# Antibody variants against NrdH-redoxin

The target is NrdH-redoxin from Actinomycetes: MAGCAPRRSVTLIGREGCHLCGPARQIVSEVTAEFGLGFDYLSLDDRPDLEARYRDLIPVVLIDGHMHQYWRIDRQRLAGVLRPTTAAQENAVLNLGRSRRRH

The starting antibody Fv, numbered sequentially along each chain: VH: QVQLKESGPGLVAPSQSLSITCTVSGFSVEYSALNWVRQPPGKGLEWLGMILPDGSTSYNSALKSRLSISKDNSKSQVFLKMNSLHTDDTARYYCARHYRGSIMYWGQGTTLTVSS VL: DIQMTQSPASLSASVGETVTITCRASGNIDNEVAWYQQKQGKSPQLLVYYANKLADGVPSRFSGSGSGTQYSLKINSLQPEDFGSYYCQHSDQDIVTFGGGTKLEIK

Predicted complex (target, then binder):
């Protein structure tokens, strides 16, 4: 993607049967899509090595490998962390104006 | 296997400060959210605050100016400090672990009496 | 901040009766309600979370229900061990709020 800021990494850690994980997955899916991003889903059922670290906190959202939110994911806080910086936003707007408008 | 145990001074004079320690085993303080909750004799539960895995804290707004929660991950300990004690602060003080969004594991509590 | 108004404050009932305790939130809390039992001299214990899910080991005579701002804990066919105090609780990531409690006494 020409002119985009460095791609952000978003990971959702959860487990089947976790009552908060469905709502969290919906929010993460919707918000990342607004920014043209995907996300990785990681189930603790597949990663017993991570159980002790995350089992109390699932669902956990990692941004660039760092814990961002857990339990009840706030849509606005997630969108805020995914917004480009002011300089990156201005560069992205300028590149979009050049690339996409000139079909 | 999960255990939380509170220890504190038992009896404190008004205007002094309280320090209570919660020592845990069977889980990692580093990766957990720990709460403090108190209960005056014959009364209901009152949440005081919590400390999150990253060390950030939140507090009951009515008590925030007098409260401090901290932790030592290497000692598996969480600390409650409360300043400017009143006789109204007489209560049983619990530490408790959040588990997947709910307060699930409670210590036995320790009694604080504030008496002149 | 969400306030939780719990009623009744006290309740007397006989073994074998069915009782209902209610909690009203000051705004929509989307089922983020837990219920706790506290027997005299003991620590609270989680009974119900997410409005209607039983915690492990809780007898099926306990049930939670409700939506929006109105939530209830129902105890069918009371047993002697059920007498004590009950609390509803709402939490978000940053704040925990307990209801005022209900003392359930044997008649």
């Amino acid at each position: 993607m020409a002119g985009c800021a460095p791609r952000r990494s978003v990971t959702l850690i959860g487990r089947e049967g976790c009552h908060l994980c469905g709502p969290a997955r919906q929010i993460v899916s919707e918000v990342t899509a607004e920014f043209g991003l995907g996300f990785d889903y990681l189930s603790l059922d597949d990663r017993p090595d991570l159980e002790a670290r995350y089992r109390d906190l699932i669902p956990v959202v990692l941004i660039d490998g760092h814990m961002h939110q857990y339990w009840r994911i706030d849509r606005q806080r997630l969108a805020g962390v995914l917004r480009p910086t002011t300089a990156a936003q201005e560069n992205a707007v300028l590149n979009l104006g050049r690339s996409r408008r000139r079909h | 296997q999960v255990q939380l145990k509170e220890s504190g001074p038992g009896l404190v004079a008004p205007s002094q400060s309280l320090s209570i320690t919660c020592t845990v085993s069977g889980f990692s303080v580093e990766y957990s959210a720990l709460n403090w909750v108190r209960q005056p004799p014959g009364k209901g539960l009152e949440w005081l605050g919590m400390i999150l895995p990253d060390g950030s804290t939140s507090y009951n707004s009515a008590l925030k100016s007098r409260l401090s929660i901290s932790k030592d991950n290497s000692k598996s300990q969480v600390f409650l400090k409360m300043n400017s004690l009143h006789t109204d602060d007489t209560a049983r003080y619990y530490c408790a672990r959040h588990y997947r969004g709910s307060i699930m594991y409670w210590g036995q509590g320790t009694t604080l009496t504030v008496s002149s | 901040d969400i306030q939780m108004t719990q009623s009744p404050a006290s309740l007397s009932a006989s073994v074998g009766e069915t009782v209902t305790i209610t909690c009203r939130a000051s705004g929509n809390i989307d089922n983020e309600v837990a219920w706790y039992q506290q027997k005299q001299g003991k620590s609270p214990q989680l009974l119900v979370y997410y409005a209607n899910k039983l915690a492990d080991g809780v007898p099926s005579r306990f049930s939670g229900s409700g939506s929006g701002t109105q939530y209830s804990l129902k105890i069918n066919s009371l047993q002697p061990e059920d007498f004590g105090s009950y609390y509803c609780q709402h939490s978000d990531q940053d704040i925990v709020t307990f209801g005022g409690g209900t003392k359930l006494e044997i008649k």

All structures here are modeled, and every binding outcome is predicted from those models rather than measured.

## The heavy loops and their neighbors

The heavy Y99W + light S91Y variant is predicted to bind the target worse. In the parent, heavy Tyr99 rests against target Asp56, and light Ser91 grazes target Arg72. Both replacements are larger and may crowd the interface, but the variant cannot be placed reliably, so its contacts offer no explanation.

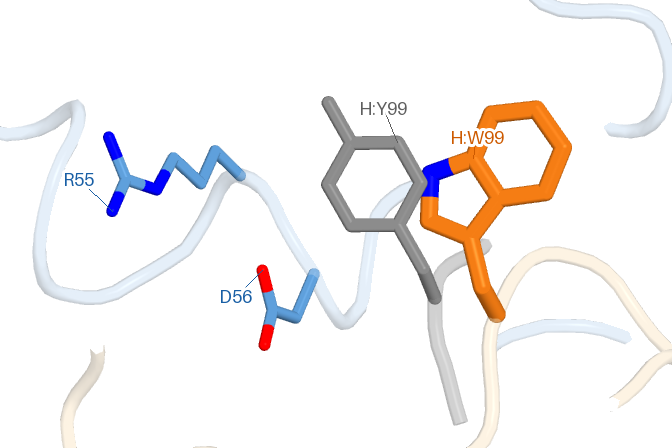
Heavy Y99W, overlaid on the parent's pose near target Arg55 and Asp56, with the old side chain gray, the new one orange and target residues blue. Each close-up shows one of several predicted models, with close polar atoms joined by dashes; only those that persist from model to model count as bonds in the text.

Applied to the starting binder, heavy A33V + G101M is predicted to be highly beneficial. Val33 keeps alanine's contact with target Trp71 and adds Tyr70. Met101 trades glycine's backbone hydrogen bond to target Arg72 for packing against Leu20, Trp71 and Arg72. Elsewhere, heavy Tyr105 gains a hydrogen bond to target Arg55, while heavy Ser32 loses one to Asp56. Better nonpolar coverage around the tryptophan plausibly explains the gain, though neither mutation is tested alone. This variant becomes the parent.

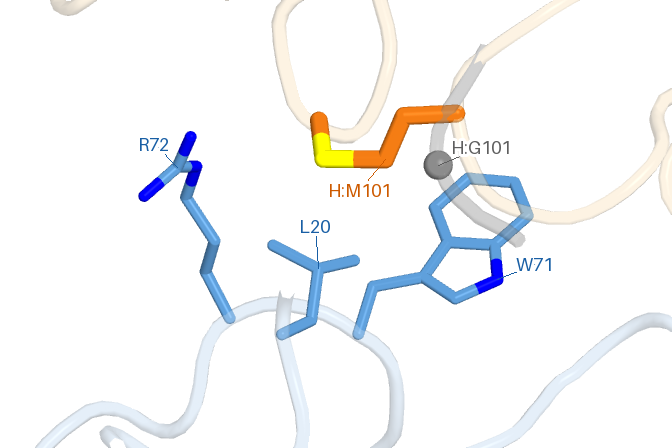
Heavy G101M with target Leu20, Trp71 and Arg72.

When introduced into this parent, heavy H98Q + R100G improves predicted binding. Gln98 lies against target Trp71, as histidine did. Arg100 touched target Ile58 and hydrogen-bonded to the Arg55 backbone, but it also brought a positive charge close to target Arg15. Glycine gives up all of this and keeps the backbone-to-backbone hydrogen bond with target Asp56. Relief from repulsion may outweigh the lost contacts. Both mutations are carried forward.

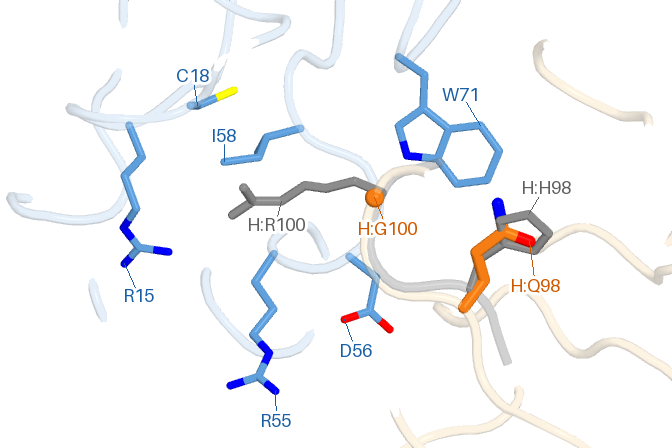
Heavy H98Q + R100G with target Arg15, Arg55, Asp56, Ile58 and Trp71.

## The interface around CDR-L3 and CDR-H3

The light Q93D + D94S variant is expected to bind worse than the parent. Gln93 in CDR-L3 hydrogen-bonds to the backbone of target Tyr70 and Arg72 while touching Trp71. Asp93 keeps the tryptophan contact and forms a salt bridge with Arg72, but loses both backbone bonds. Neither residue at light 94 makes a lasting contact here. A new charge pair seems a poor exchange for the amide's hydrogen bonds.

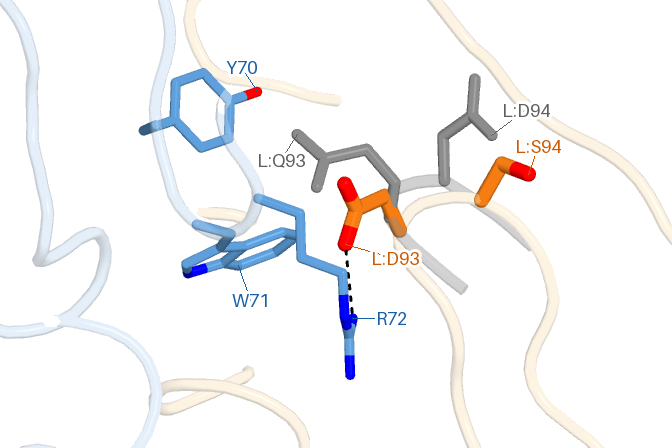
Light Q93D + D94S with target Tyr70, Trp71 and Arg72.

Heavy R97N + G100L is predicted to be detrimental to binding. Arg97 forms a salt bridge with target Asp56, despite sitting near the like charge of Arg55, whereas the shorter, neutral Asn97 hardly reaches Asp56. Leu100 keeps the backbone bond to Asp56 and adds contact with target Ile58, while heavy Tyr105 loses its bond to Arg55. The missing salt bridge is a likely cost, although the leucine may contribute.

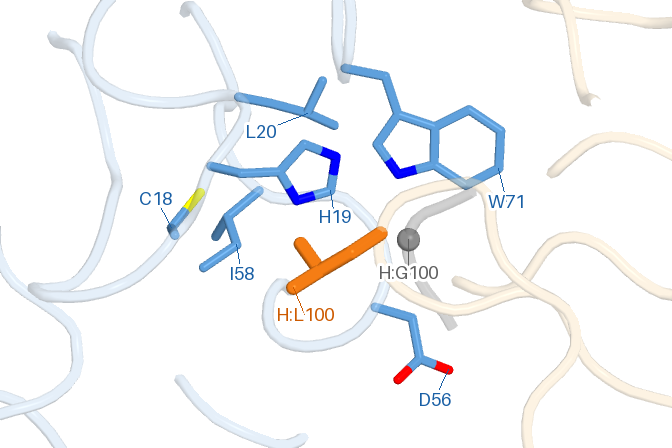
Heavy G100L with target His19, Leu20, Asp56, Ile58 and Trp71.

## The aromatic patch and its surroundings

Introducing heavy V33Y + M101D severely impairs predicted binding. In the parent both residues touch target Trp71, and Met101 also reaches Leu20 and Arg72. The variant has no dependable modeled placement, so the cause is uncertain. Tyrosine may be too large for the valine's space, and aspartate would bring a charge against a largely nonpolar surface.

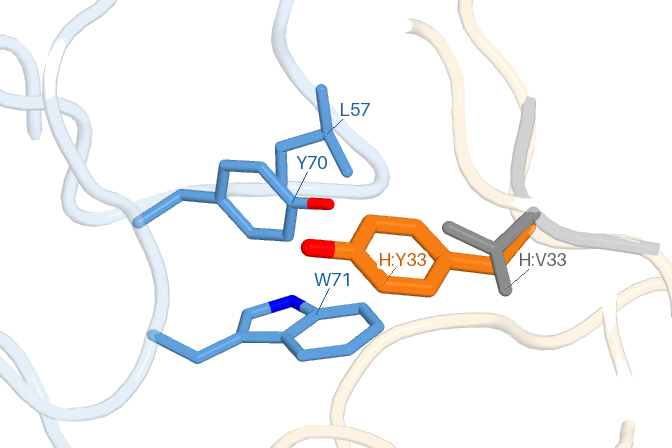
Heavy V33Y, overlaid on the parent's pose near target Leu57, Tyr70 and Trp71.

The heavy P53L + light Q93Y variant binds much worse in the model. Leu53 in CDR-H2 retains proline's contacts with target Leu57 and Tyr70 and adds Met67. Light Tyr93 lies against target Trp71 and Arg72 and hydrogen-bonds to the latter, but glutamine's pair of backbone bonds is gone. That loss, or the removal of proline's constraint on the loop, could outweigh the extra packing.

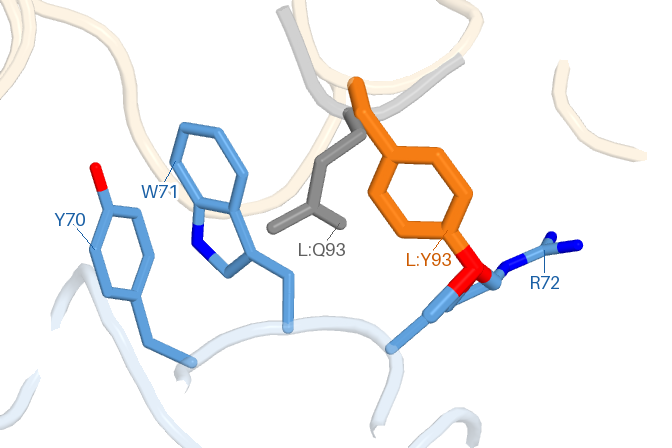
Light Q93Y with target Tyr70, Trp71 and Arg72.

## The flanks near target Asp56 and His19

Applied to the same parent, heavy S32Y + light Y50L is predicted to be strongly detrimental. Heavy Ser32 only brushes target Asp56, and light Tyr50 in CDR-L2 sits against target His19. The pair adds a ring at one site and removes one at the other. Modeling settles on no trustworthy complex, leaving the contribution of each unclear.

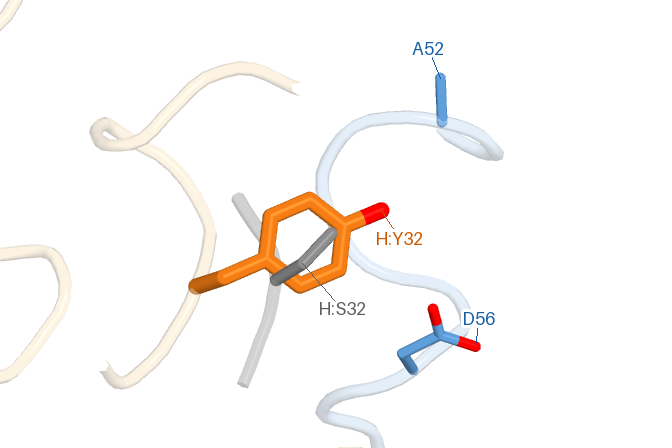
Heavy S32Y with target Ala52 and Asp56.

Heavy Y31E + Y99W sharply weakens predicted binding. Tyr31 in CDR-H1 rests on target Arg53, but Glu31 touches Ala52 instead and forms no salt bridge. Trp99 scarcely meets target Asp56, where tyrosine covered both Arg55 and Asp56. The antibody repositions, breaking the heavy Gly100 backbone bond to Asp56 and the heavy Val33 contact with Trp71. Tryptophan at heavy 99 has now appeared in two weaker variants, which suggests a poor fit without proving it.

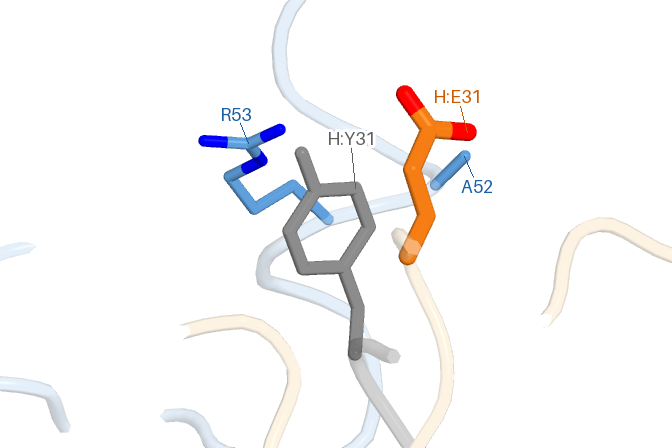
Heavy Y31E with target Ala52 and Arg53.

The heavy Y99D + G100W variant is also expected to bind far worse. Asp99 keeps only marginal contact with target Asp56 and Trp71, and its charge is a poor match for the former. Trp100 spreads across target Cys18, His19, Leu20 and Trp71 and hydrogen-bonds to the Ile58 backbone, but the backbone bond to Asp56 disappears. The binding orientation changes, and light Glu32 loses its hydrogen bond to His19. The large ring may win its contacts by displacing the rest of the interface.

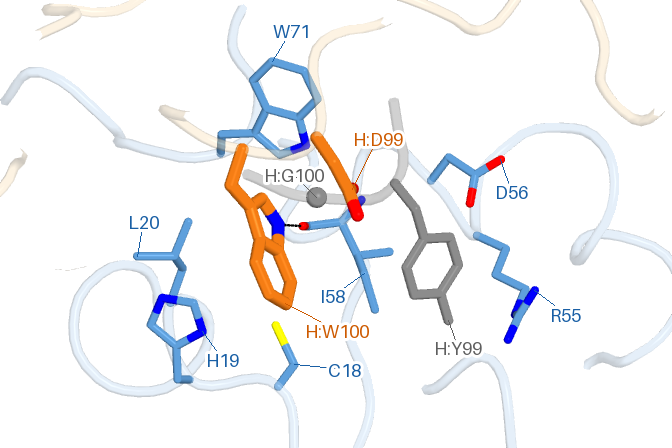
Heavy Y99D + G100W with target Cys18, His19, Leu20, Asp56, Ile58 and Trp71.

Light E32G + Y50Q is predicted to be very harmful to binding. Glu32 in CDR-L1 links two target loops, through a hydrogen bond to His19 and a salt bridge with Arg72, and glycine supplies neither. Gln50 still touches His19, though without an aromatic face. The antibody settles differently, and light Gln93 leaves target Trp71, consistent with the light chain losing an anchor.

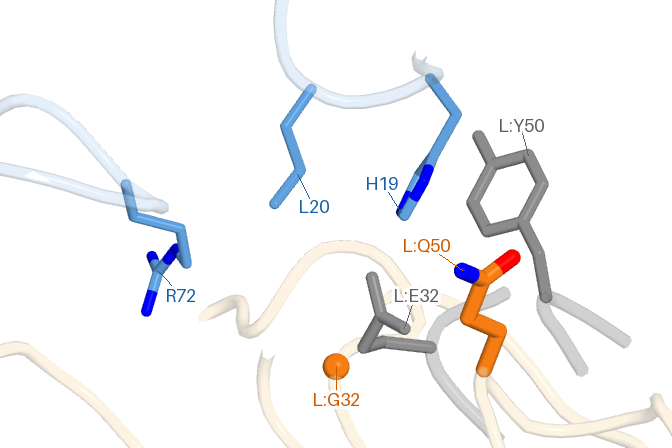
Light E32G + Y50Q with target His19, Leu20 and Arg72.

When introduced into the parent, heavy V33I + light Y50F greatly impairs predicted binding, although both mutations are conservative. Heavy Ile33 extends valine's contact with target Trp71 to Leu57 and Tyr70, and light Phe50 stays against His19. Meanwhile, light Gln93 loses its Trp71 contact and its bond to the Arg72 backbone, and heavy Tyr105 loses its bond to Arg55. One extra carbon or one missing hydroxyl may disturb the fit, but the contacts do not reveal which.

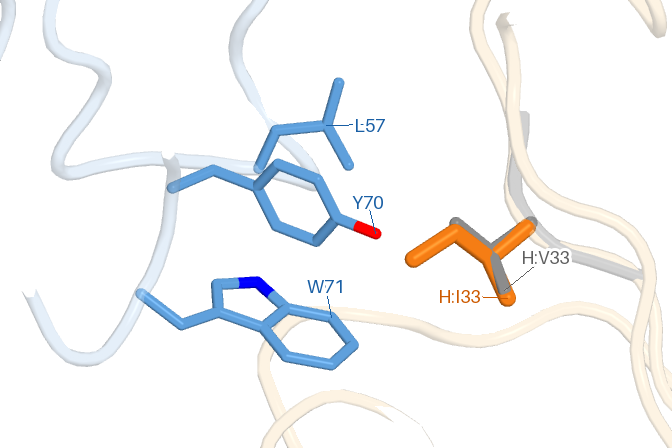
Heavy V33I with target Leu57, Tyr70 and Trp71, with the parent overlaid on the variant's pose.

## CDR-H2, CDR-H3 and the light-chain side

The heavy L52E + Y99S variant is predicted to bind much better. Leu52 merely skimmed target Tyr70, whereas Glu52 hydrogen-bonds to it and forms a salt bridge with target Arg101. Ser99 replaces the tyrosine's packing against target Arg55 and Asp56 with a hydrogen bond and close contact to Asp56. Heavy Tyr31 gains target Tyr54 and Met67, and heavy Val33 gains Tyr70, although heavy Gly100 loses its backbone bond to Asp56. Both new side chains appear well matched to their polar partners, and the credit cannot be divided. This variant becomes the parent.

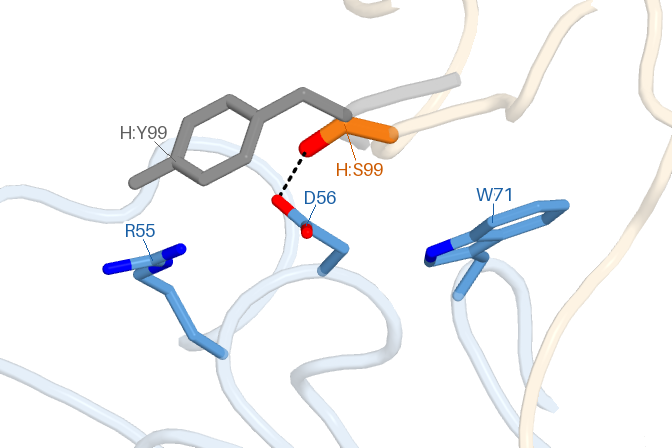
Heavy Y99S with target Arg55, Asp56 and Trp71.

Applied to this new parent, light E32L + Q93P is predicted to be strongly detrimental. Leu32 lies against target Arg72 and gives up glutamate's hydrogen bond and packing with His19. Pro93 makes no persistent contact, forfeiting target Trp71 and the backbone bonds to Tyr70 and Arg72. Neither replacement side chain can form hydrogen bonds, which probably accounts for much of the decline.

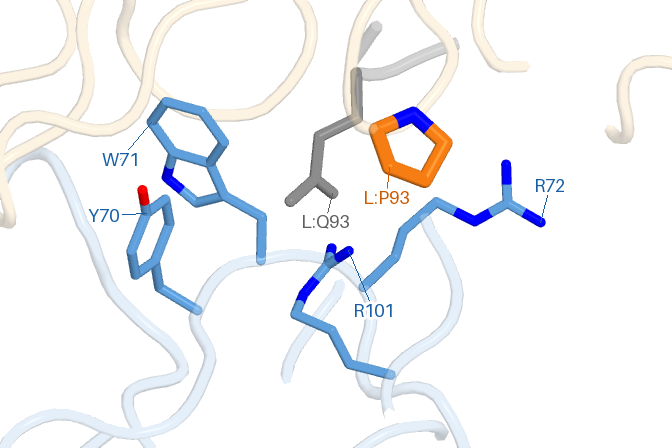
Light E32L + Q93P with target Tyr70, Trp71, Arg72 and Arg101.

Heavy I103L + light K53S has essentially no effect on predicted binding. Neither position holds a stable contact with the target before or after mutation, which fits the neutral result. The parent is kept.

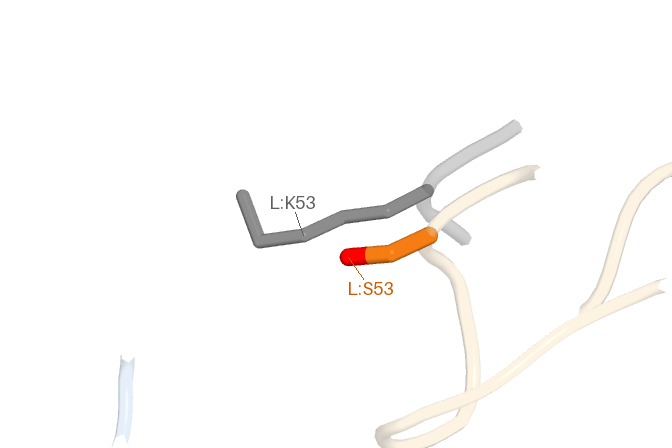
Light K53S, with no target residue near enough to be shown.

## The resulting interface

The best design carries heavy A33V, L52E, H98Q, Y99S, R100G and G101M with the original light chain. It has a confidently modeled interface and is predicted to bind far better than the starting antibody.

Its sequence is: VH: QVQLKESGPGLVAPSQSLSITCTVSGFSVEYSVLNWVRQPPGKGLEWLGMIEPDGSTSYNSALKSRLSISKDNSKSQVFLKMNSLHTDDTARYYCARQSGMSIMYWGQGTTLTVSS VL: DIQMTQSPASLSASVGETVTITCRASGNIDNEVAWYQQKQGKSPQLLVYYANKLADGVPSRFSGSGSGTQYSLKINSLQPEDFGSYYCQHSDQDIVTFGGGTKLEIK

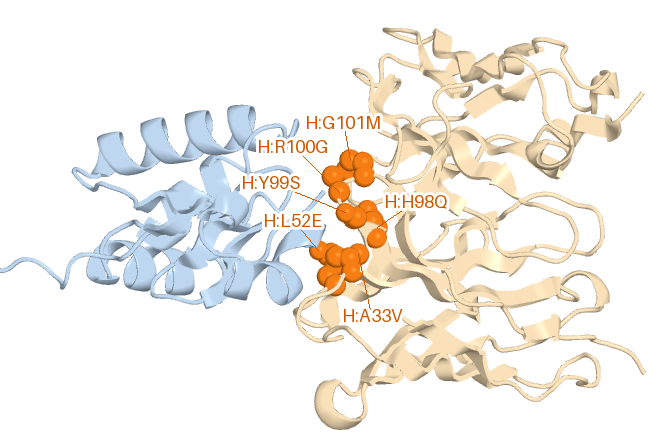
The whole final complex, with the target pale blue, the antibody pale orange and side chains that differ from the start as orange spheres.

## What the target asks of a binder

Because mutations are tested in pairs, preferences at single positions remain inferences. The predictions favor close, moderately sized packing around target Tyr70 and Trp71, supplied by heavy Val33, Pro53, Gln98 and Met101. Beside this patch, aromatic heavy Tyr31 covers target Arg53, Tyr54 and Met67.

They also favor specific polar partners. Target Asp56 takes a positive charge from heavy Arg97 and a small hydrogen-bond donor from heavy Ser99. Target Arg101 pairs with acidic heavy Glu52, which also bonds to Tyr70, and with light Asp94. The backbone of target Tyr70 and Arg72 suits the amide of light Gln93, while target His19 is held by light Glu32 and Tyr50. Every variant replacing one of those last three light residues is predicted to bind worse.

The predictions argue against side chains larger than valine at heavy 33, tryptophan or aspartate at heavy 99, and bulk or positive charge at heavy 100, where glycine is favored. Extra contacts are not enough if they displace the hydrogen bonds and salt bridges that appear to position the antibody.